# Substitutions in an antibody Fv directed at a bacterial nucleotidyltransferase domain

The starting design is an antibody Fv modelled against a bacterial nucleotidyltransferase domain-containing protein, where it sits across surface loops and adjoining helices.

Target sequence: MALEAPIDIDPRDWADVLRILREQMPGLEVWAFGSHARRAAKPYSDLDLALRTRQPLTLAQLASITDAFETSDLSIRVDVVDWAATSEAFRRIIERDRVVVQAAA

Starting design: VH: DVKLQESGGGLVQPGGSLKLSCAASGFTFSKYDFSWVRQTPEKRLEWVAYITYKGGSAYYPDTVKGRFTISRDNAKNTLYLQMNSLKEDTAMYYCARISFTGESGNIMDVWGAGTTVTVSS VL: DIQMTQSPSSLSASLGGKVTITCKASQDILGIIAWYQHKPGKGPRLLIHYASILQPGIPSRFSGSGSGRDYSFSISNLEPEDIATYYCLQYYGIDTFGGGTKLEIK

Computed backbone of the complex, before any changes:
Amino acid sequence: MALEAPIDIDPRDWADVLRILREQMPGLEVWAFGSHARRAAKPYSDLDLALRTRQPLTLAQLASITDAFETSDLSIRVDVVDWAATSEAFRRIIERDRVVVQAAA
Amino acid sequence: DVKLQESGGGLVQPGGSLKLSCAASGFTFSKYDFSWVRQTPEKRLEWVAYITYKGGSAYYPDTVKGRFTISRDNAKNTLYLQMNSLKEDTAMYYCARISFTGESGNIMDVWGAGTTVTVSS
Amino acid sequence: DIQMTQSPSSLSASLGGKVTITCKASQDILGIIAWYQHKPGKGPRLLIHYASILQPGIPSRFSGSGSGRDYSFSISNLEPEDIATYYCLQYYGIDTFGGGTKLEIK
Repeated sequence: MALEAPIDIDPRDWADVLRILREQMPGLEVWAFGSHARRAAKPYSDLDLALRTRQPLTLAQLASITDAFETSDLSIRVDVVDWAATSEAFRRIIERDRVVVQAAA
Repeated sequence: DVKLQESGGGLVQPGGSLKLSCAASGFTFSKYDFSWVRQTPEKRLEWVAYITYKGGSAYYPDTVKGRFTISRDNAKNTLYLQMNSLKEDTAMYYCARISFTGESGNIMDVWGAGTTVTVSS
Repeated sequence: DIQMTQSPSSLSASLGGKVTITCKASQDILGIIAWYQHKPGKGPRLLIHYASILQPGIPSRFSGSGSGRDYSFSISNLEPEDIATYYCLQYYGIDTFGGGTKLEIK
């Protein structure tokens, strides 16, 4: 039985997000931030995810996870942010309302 | 090289219809959401339509809902706004591309130069 | 809808000077505000998003700050090319714009 999502998202979409993260970024801590994490999403709001990387992702890795979300049945767009490549200013924005959606292994 | 160009504006009578086009170039059109925004004669900016990149969902404020229809043709790299039952809709109409990068959020990052719609009796 | 009250509606300043424009939201928007420059005959140009983050290619003499309901946008070292109308946009909820500020250089 799937647990209730920790963010404002359709349960079917939530299951797909978790599956893609497990397949593409196994064992990596991932945070949601933005309107879904604040439970204030507009109908067309993107789901914003921060991949808690220690080193920047390769272009191939970014393309792979982006393609996985784009070819999925998700009703919304998912934007991923590479934490290791993110500015200090934007990290503070992410941390403000972040919710852990995949725990580190 | 990222460019948006609106066309199809003009003079129309109250109750009339008009279809606007927005031609896009310099980027992969099918990867982006789009909005239409208008500037009234009083110089206020108002959002009037939003369409998702797959084209399956469209959203409108109450002021135009039921009268305006946003659509897209990804094969032609073109966005459309069908406007029916025109009334207090005189404005400069802009199309705008929505950023999809995480740092930008859902924000209009590139706009066209606009096309003028005048509703007069 | 979230109302954005932008002040002043017009502003006159000297080359090399500094101006500040404010927007007040009708509720907390958590810094989810953008600033646009609009010149006649052109589309609006995105300058700043998330209250303080400059878009690539925008000179650092443009800046933004604020929190909660109260936000500011400043231009330092004013240049002739800065003659424009400036708008805030909140995108915390359904997009709404401030009323605009027309900047003139005297």

Numbering is sequential along each chain. Binder residues carry a VH or VL prefix, and unprefixed residues belong to the target.

VH Tyr50 and VH Tyr59 rest against Tyr44, while VH Tyr53 and VH Phe100 lie against Arg77. In CDR-H3, VH Asn106 hydrogen-bonds to Asp46. CDR-L3 meets Arg38 and Lys42, the latter forming a salt bridge with VL Asp95.

All structures and binding outcomes here are computational predictions, not measurements. Each variant is made from, and compared with, the best design so far, called the incumbent.

## 1. VH Tyr32Leu

VH Tyr32, in CDR-H1, only grazes Arg77. Leucine is predicted to be harmless, and the incumbent stays. It grazes Arg77 too, suggesting that the ring contributes little. Nearby, VH Lys31 trades its backbone hydrogen bond to Arg77 for a salt bridge with Glu70.

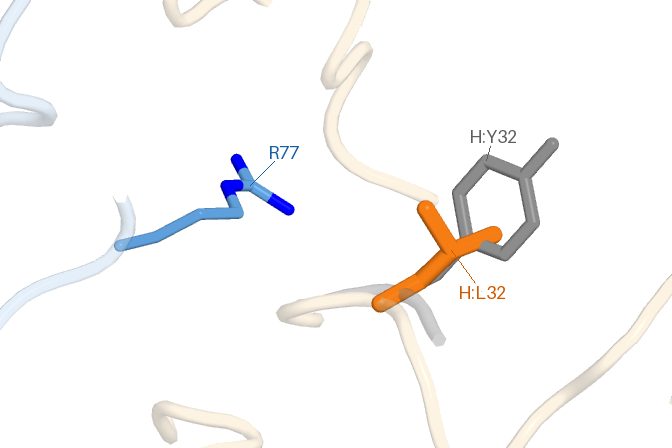
VH Tyr32Leu beside Arg77, with the old side chain gray, the new one orange and the target blue. Throughout, dashed lines are the polar contacts of just the one model drawn; some don't hold up in repeat predictions, and the text doesn't count them.

## 2. VH Phe100Tyr, VH Gly102Ser and VL Gly93Ser

VH Phe100 lies against Arg77, and the VL Gly93 backbone hydrogen-bonds to Lys42. VH Gly102 skims a patch comprising Phe33, Asp48, Asp79, Val81 and Phe90. The combination is predicted to make no appreciable difference and is not kept.

VH Tyr100 and VL Ser93 preserve the old contacts, while VH Ser102 meets Phe33 and Phe90 and hydrogen-bonds to Asp48. Hydrogen bonds lost elsewhere, to Lys42 and the Asp46 backbone, may offset these gains.

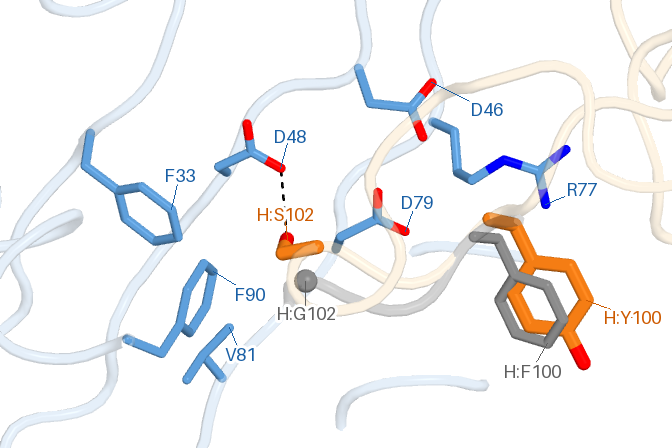
VH Gly102Ser and VH Phe100Tyr among Phe33, Asp48, Arg77 and Phe90.

## 3. VL Tyr92Leu

VL Tyr92, in CDR-L3, rests against Arg38. Replacing it with leucine is predicted to be harmful, so tyrosine remains. No reliable pose emerges, but a branched, wholly nonpolar side chain may suit the arginine less well than a flat ring does.

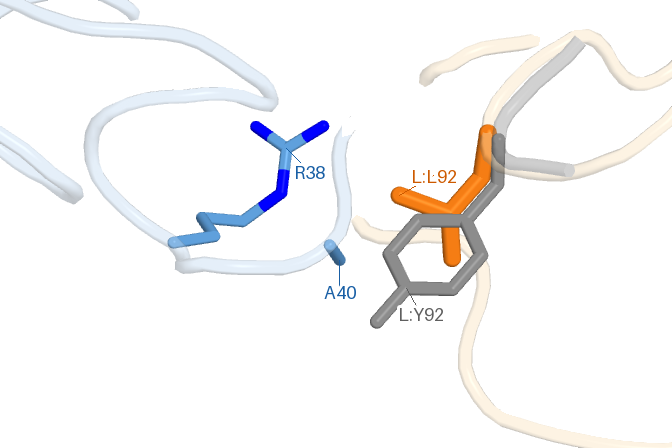
VL Tyr92Leu near Arg38 and Ala40.

## 4. VL Tyr92Arg

Arginine now replaces the same tyrosine beside Arg38. The substitution is predicted to be very harmful and is discarded. Its contacts cannot be assigned with confidence, although repulsion between neighboring positive charges is a plausible cause.

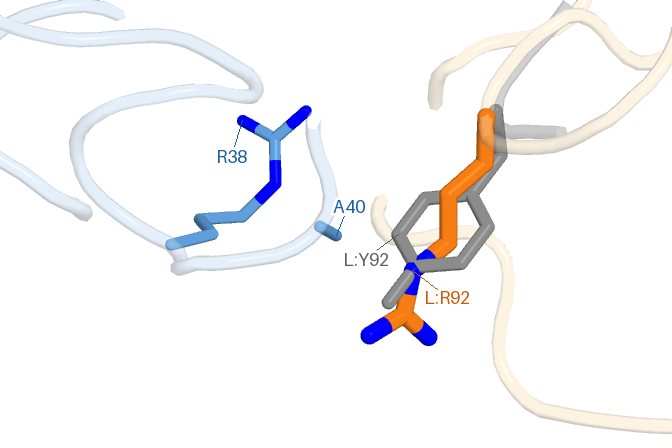
VL Tyr92Arg near Arg38 and Ala40.

## 5. VL Ile32Gln

VL Ile32, in CDR-L1, makes glancing contact with Arg38 and Arg96. Glutamine is predicted to be harmful, and the incumbent stands. The pose is uncertain, and the faint original contacts do not explain the loss.

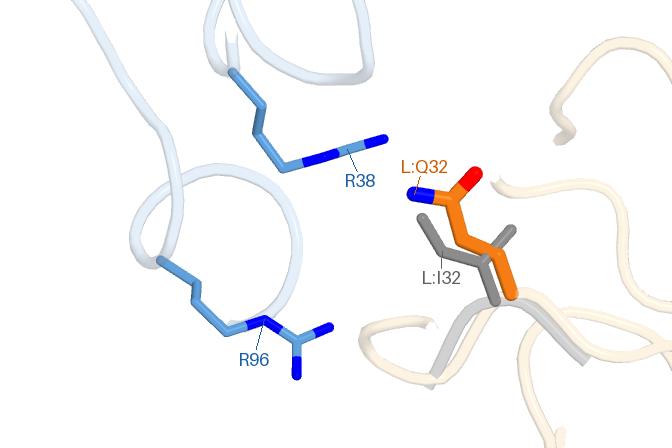
VL Ile32Gln with Arg38 and Arg96.

## 6. VH Asn106Gln

VH Asn106 sits against Ser45 and Asp46, hydrogen-bonding to the side chain and backbone of the latter. Lengthening it to glutamine is predicted to be helpful, and this variant becomes the incumbent.

VH Gln106 keeps those contacts and adds a hydrogen bond to the Tyr44 backbone. Elsewhere, VH Glu103 gains hydrogen bonds to Ser87, and VL Ile94 settles against Tyr44. The extra methylene probably lets the amide reach more of the target loop.

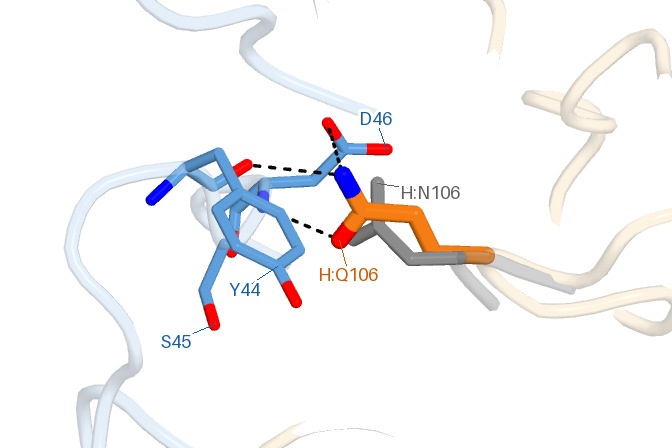
VH Asn106Gln alongside Tyr44, Ser45 and Asp46.

## 7. VH Thr101Tyr, VL Tyr50Phe and VL Tyr92Asp

VH Thr101 brushes Asp79, VL Tyr50 in CDR-L2 lies against Phe90 and Ile93, and VL Tyr92 contacts Arg38. Together the substitutions are predicted to be very harmful, and none is retained. Without a dependable pose, crowding at VH position 101, the missing hydroxyl at VL position 50 and the lost ring beside Arg38 all remain possible causes.

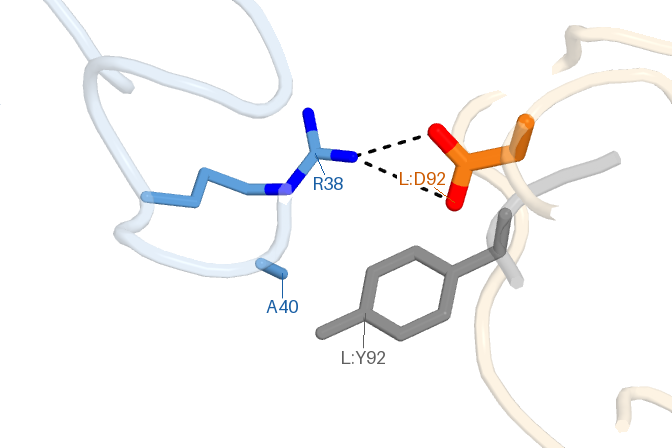
VL Tyr92Asp near Arg38 and Ala40.

## 8. VH Gly55Lys, VH Thr101Ser and VH Glu103Arg

VH Gly55, in CDR-H2, has no consistent target contact, and VH Thr101 brushes Asp79. VH Glu103 hydrogen-bonds to Ser87 and leans on Phe90. Predicted to be helpful, all three substitutions pass into the new incumbent.

VH Lys55 forms a salt bridge with Asp73 and lies against Ser75, while nearby VH Tyr53 gains a hydrogen bond to Glu70. VH Ser101 still brushes Asp79, and VH Arg103 keeps the Phe90 contact but loses Ser87. The new charge pair is a likely contributor, although no variant isolates it.

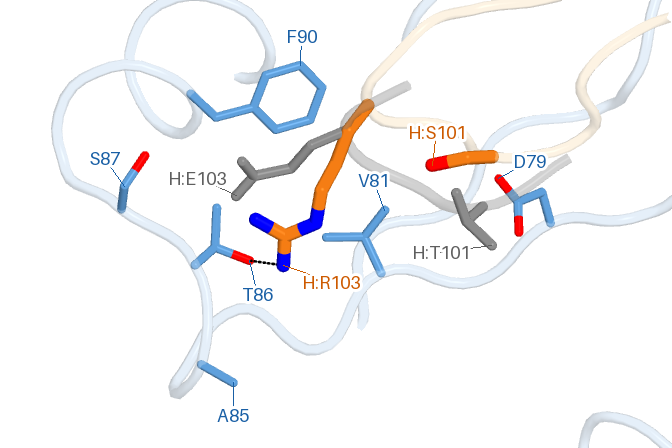
VH Glu103Arg and VH Thr101Ser with Asp79, Val81, Ser87 and Phe90.

## 9. VH Tyr32Arg, VH Tyr59Arg and VL Ile32Leu

VH Tyr59, in CDR-H2, covers Pro43 and Tyr44, whereas VH Tyr32 and VL Ile32 merely graze Arg77 and Arg38, respectively. This set is predicted to be strongly harmful and is dropped. The pose is unresolved. Losing an aromatic contact and adding positive charge near Lys42 and Arg77 could both matter, but the individual effects cannot be separated.

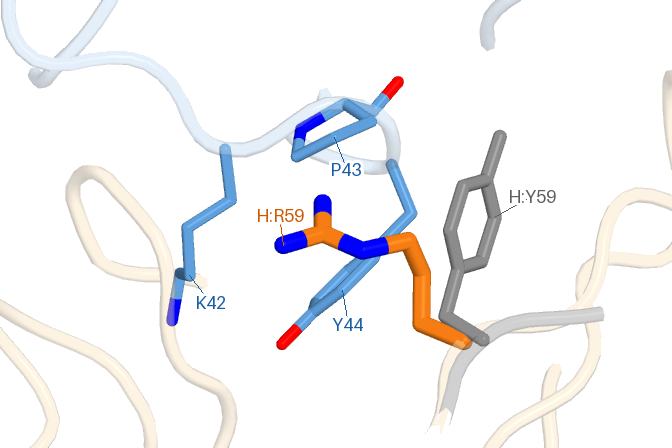
VH Tyr59Arg laid onto the earlier design's pose, with Lys42, Pro43 and Tyr44.

## 10. VH Lys31Arg

VH Lys31, in CDR-H1, hydrogen-bonds to Arg77 through its backbone. The exchange is predicted to be harmless, leaving the incumbent in place. Arginine brings its charge close to Arg77 but preserves the backbone bond, which probably depends little on the side chain.

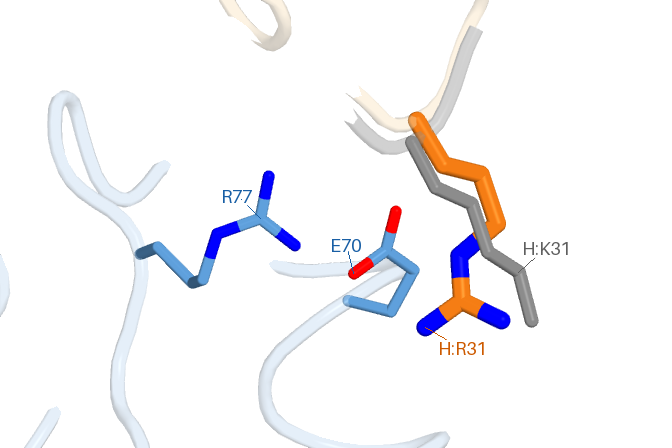
VH Lys31Arg with Glu70 and Arg77.

## 11. VH Tyr50Phe, VH Tyr59Asn and VL Ile32Phe

Both VH tyrosines contact Tyr44, with VH Tyr59 also covering Pro43, and VL Ile32 lightly touches Arg38. The variant is predicted to be very harmful and is set aside. It yields no trustworthy pose. As in variant 9, disturbed packing around Tyr44 is plausible, but both variants also alter VL Ile32, which is sensitive on its own.

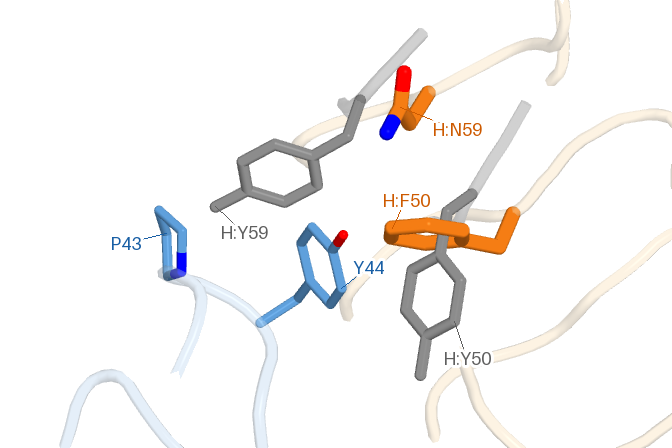
VH Tyr59Asn and VH Tyr50Phe beside Pro43 and Tyr44.

## 12. VH Phe100Pro

Proline replaces the CDR-H3 phenylalanine that lies against Arg77. The predicted effect is neutral, and the incumbent is unchanged. VH Pro100 still contacts Arg77, so an aromatic ring seems unnecessary here. Neighboring VH Ser101 gains hydrogen bonds to Asp46, while VL Tyr92 loses its packing against Arg38.

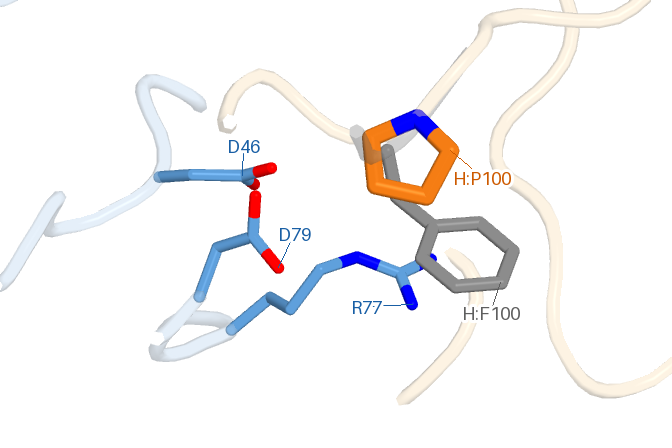
VH Phe100Pro with Asp46, Arg77 and Asp79.

## 13. VH Gly102Pro

In the incumbent, VH Gly102 makes a backbone hydrogen bond to Asp79. Proline at this position is predicted to be helpful and is carried forward.

The hydrogen bond disappears, as does the packing of VL Tyr50 against Phe90, but the proline ring settles onto Asp79 and Val81. Added nonpolar contact and a stiffer CDR-H3 may outweigh those losses. Serine, tried in combination in variant 2, would restrain the loop much less.

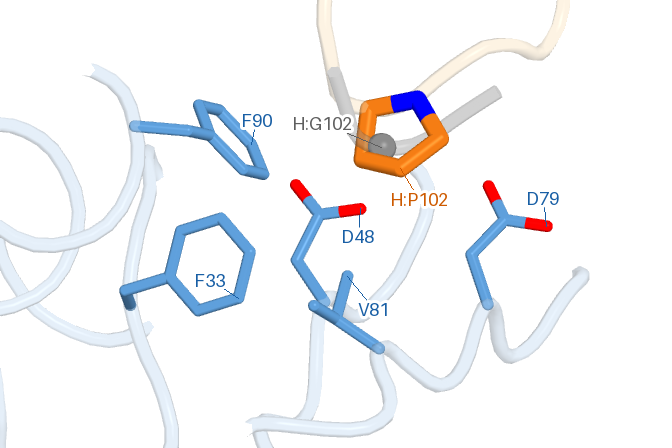
VH Gly102Pro among Phe33, Asp48, Asp79, Val81 and Phe90.

## 14. VH Phe100Ser, VL Tyr92Glu and VL Ile94Leu

VH Phe100 contacts Arg77, VL Tyr92 now rests on Ala40, and VL Ile94 lies against Lys42 and Tyr44. The combination is predicted to be harmless but does not displace the incumbent.

VH Ser100 keeps the Arg77 contact and hydrogen-bonds to Asp46, and VL Leu94 packs as isoleucine does. VL Glu92 forms a salt bridge with Arg38, while VL Asp95 loses its bridge with Lys42. The new charge pair may compensate for the missing tyrosine, as neither leucine nor arginine could.

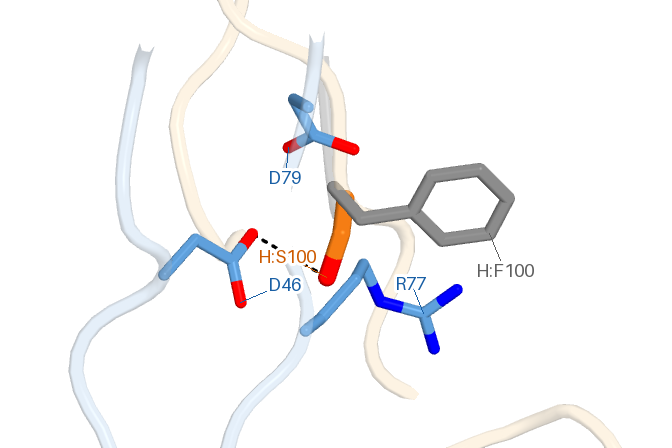
VH Phe100Ser, one of this variant's substitutions, with Asp46, Arg77 and Asp79.

## 15. VH Phe100Ser

Here serine replaces the phenylalanine against Arg77 with no accompanying substitution. It is predicted to be harmless and is not adopted. The Arg77 contact persists without the Asp46 hydrogen bond of variant 14, again suggesting that this position needs little bulk.

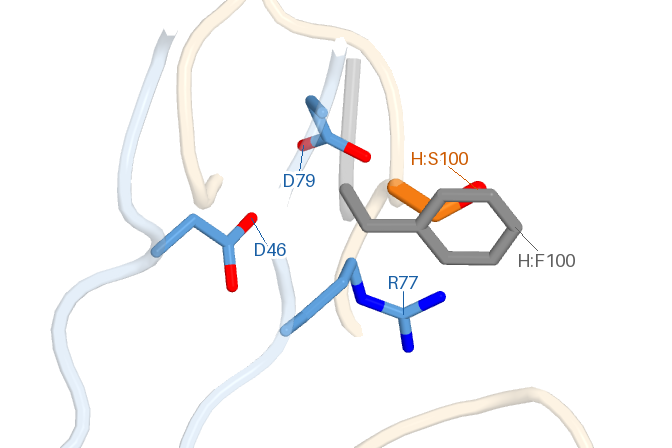
VH Phe100Ser with Asp46, Arg77 and Asp79.

## 16. VL Ile94Leu

VL Ile94, which meets Lys42 and Tyr44 from CDR-L3, is exchanged for its isomer. Predicted binding is essentially unchanged, so isoleucine stays. Leucine reaches the same residues and seems a comparable fit, although the salt bridge between VL Asp95 and Lys42 is again lost.

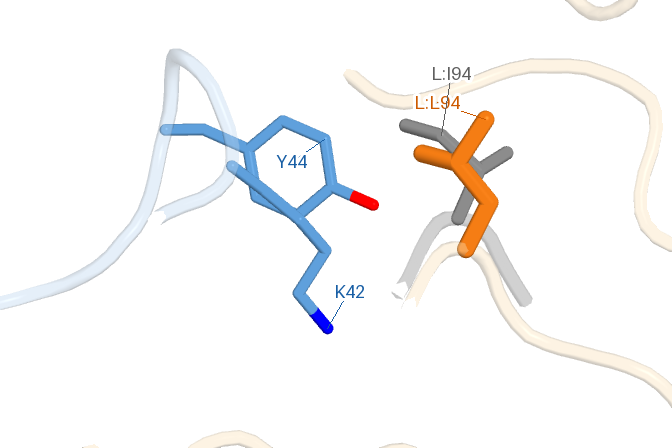
VL Ile94Leu beside Lys42 and Tyr44.

## The final design and what the target favors

Variant 13 is the best design overall, with a confidently modelled interface and far better predicted binding than the start. It carries VH Gly55Lys, VH Thr101Ser, VH Gly102Pro, VH Glu103Arg and VH Asn106Gln, with VL unchanged.

Final design: VH: DVKLQESGGGLVQPGGSLKLSCAASGFTFSKYDFSWVRQTPEKRLEWVAYITYKKGSAYYPDTVKGRFTISRDNAKNTLYLQMNSLKEDTAMYYCARISFSPRSGQIMDVWGAGTTVTVSS VL: DIQMTQSPSSLSASLGGKVTITCKASQDILGIIAWYQHKPGKGPRLLIHYASILQPGIPSRFSGSGSGRDYSFSISNLEPEDIATYYCLQYYGIDTFGGGTKLEIK

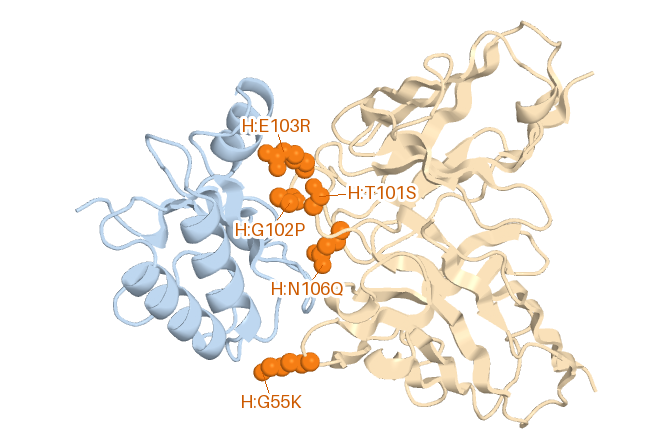
The final complex, with the target pale blue, the binder pale orange and side chains that differ from the start as orange spheres.

The predictions favor a close fit around the target loop from Lys42 to Asp46. This involves a long amide at VH position 106, an aliphatic side chain at VL position 94 and probably aromatic rings at VH positions 50 and 59. They also favor proline at VH position 102, against Asp79 and Val81. Lysines at VH positions 54 and 55 appear to suit the acidic stretch from Glu70 to Asp73, although neither is tested alone. VH position 100 accepts aromatic, proline or small polar side chains against Arg77.

The predictions disfavor glutamine in place of VL Ile32, and leucine or especially arginine at VL position 92. Near Arg38, that position accepts tyrosine or, in one combination, glutamate, whereas a combination containing aspartate fares very poorly. Replacing VH Tyr59 and VL Ile32 together is also best avoided, as both variants that do so are predicted to be strongly harmful.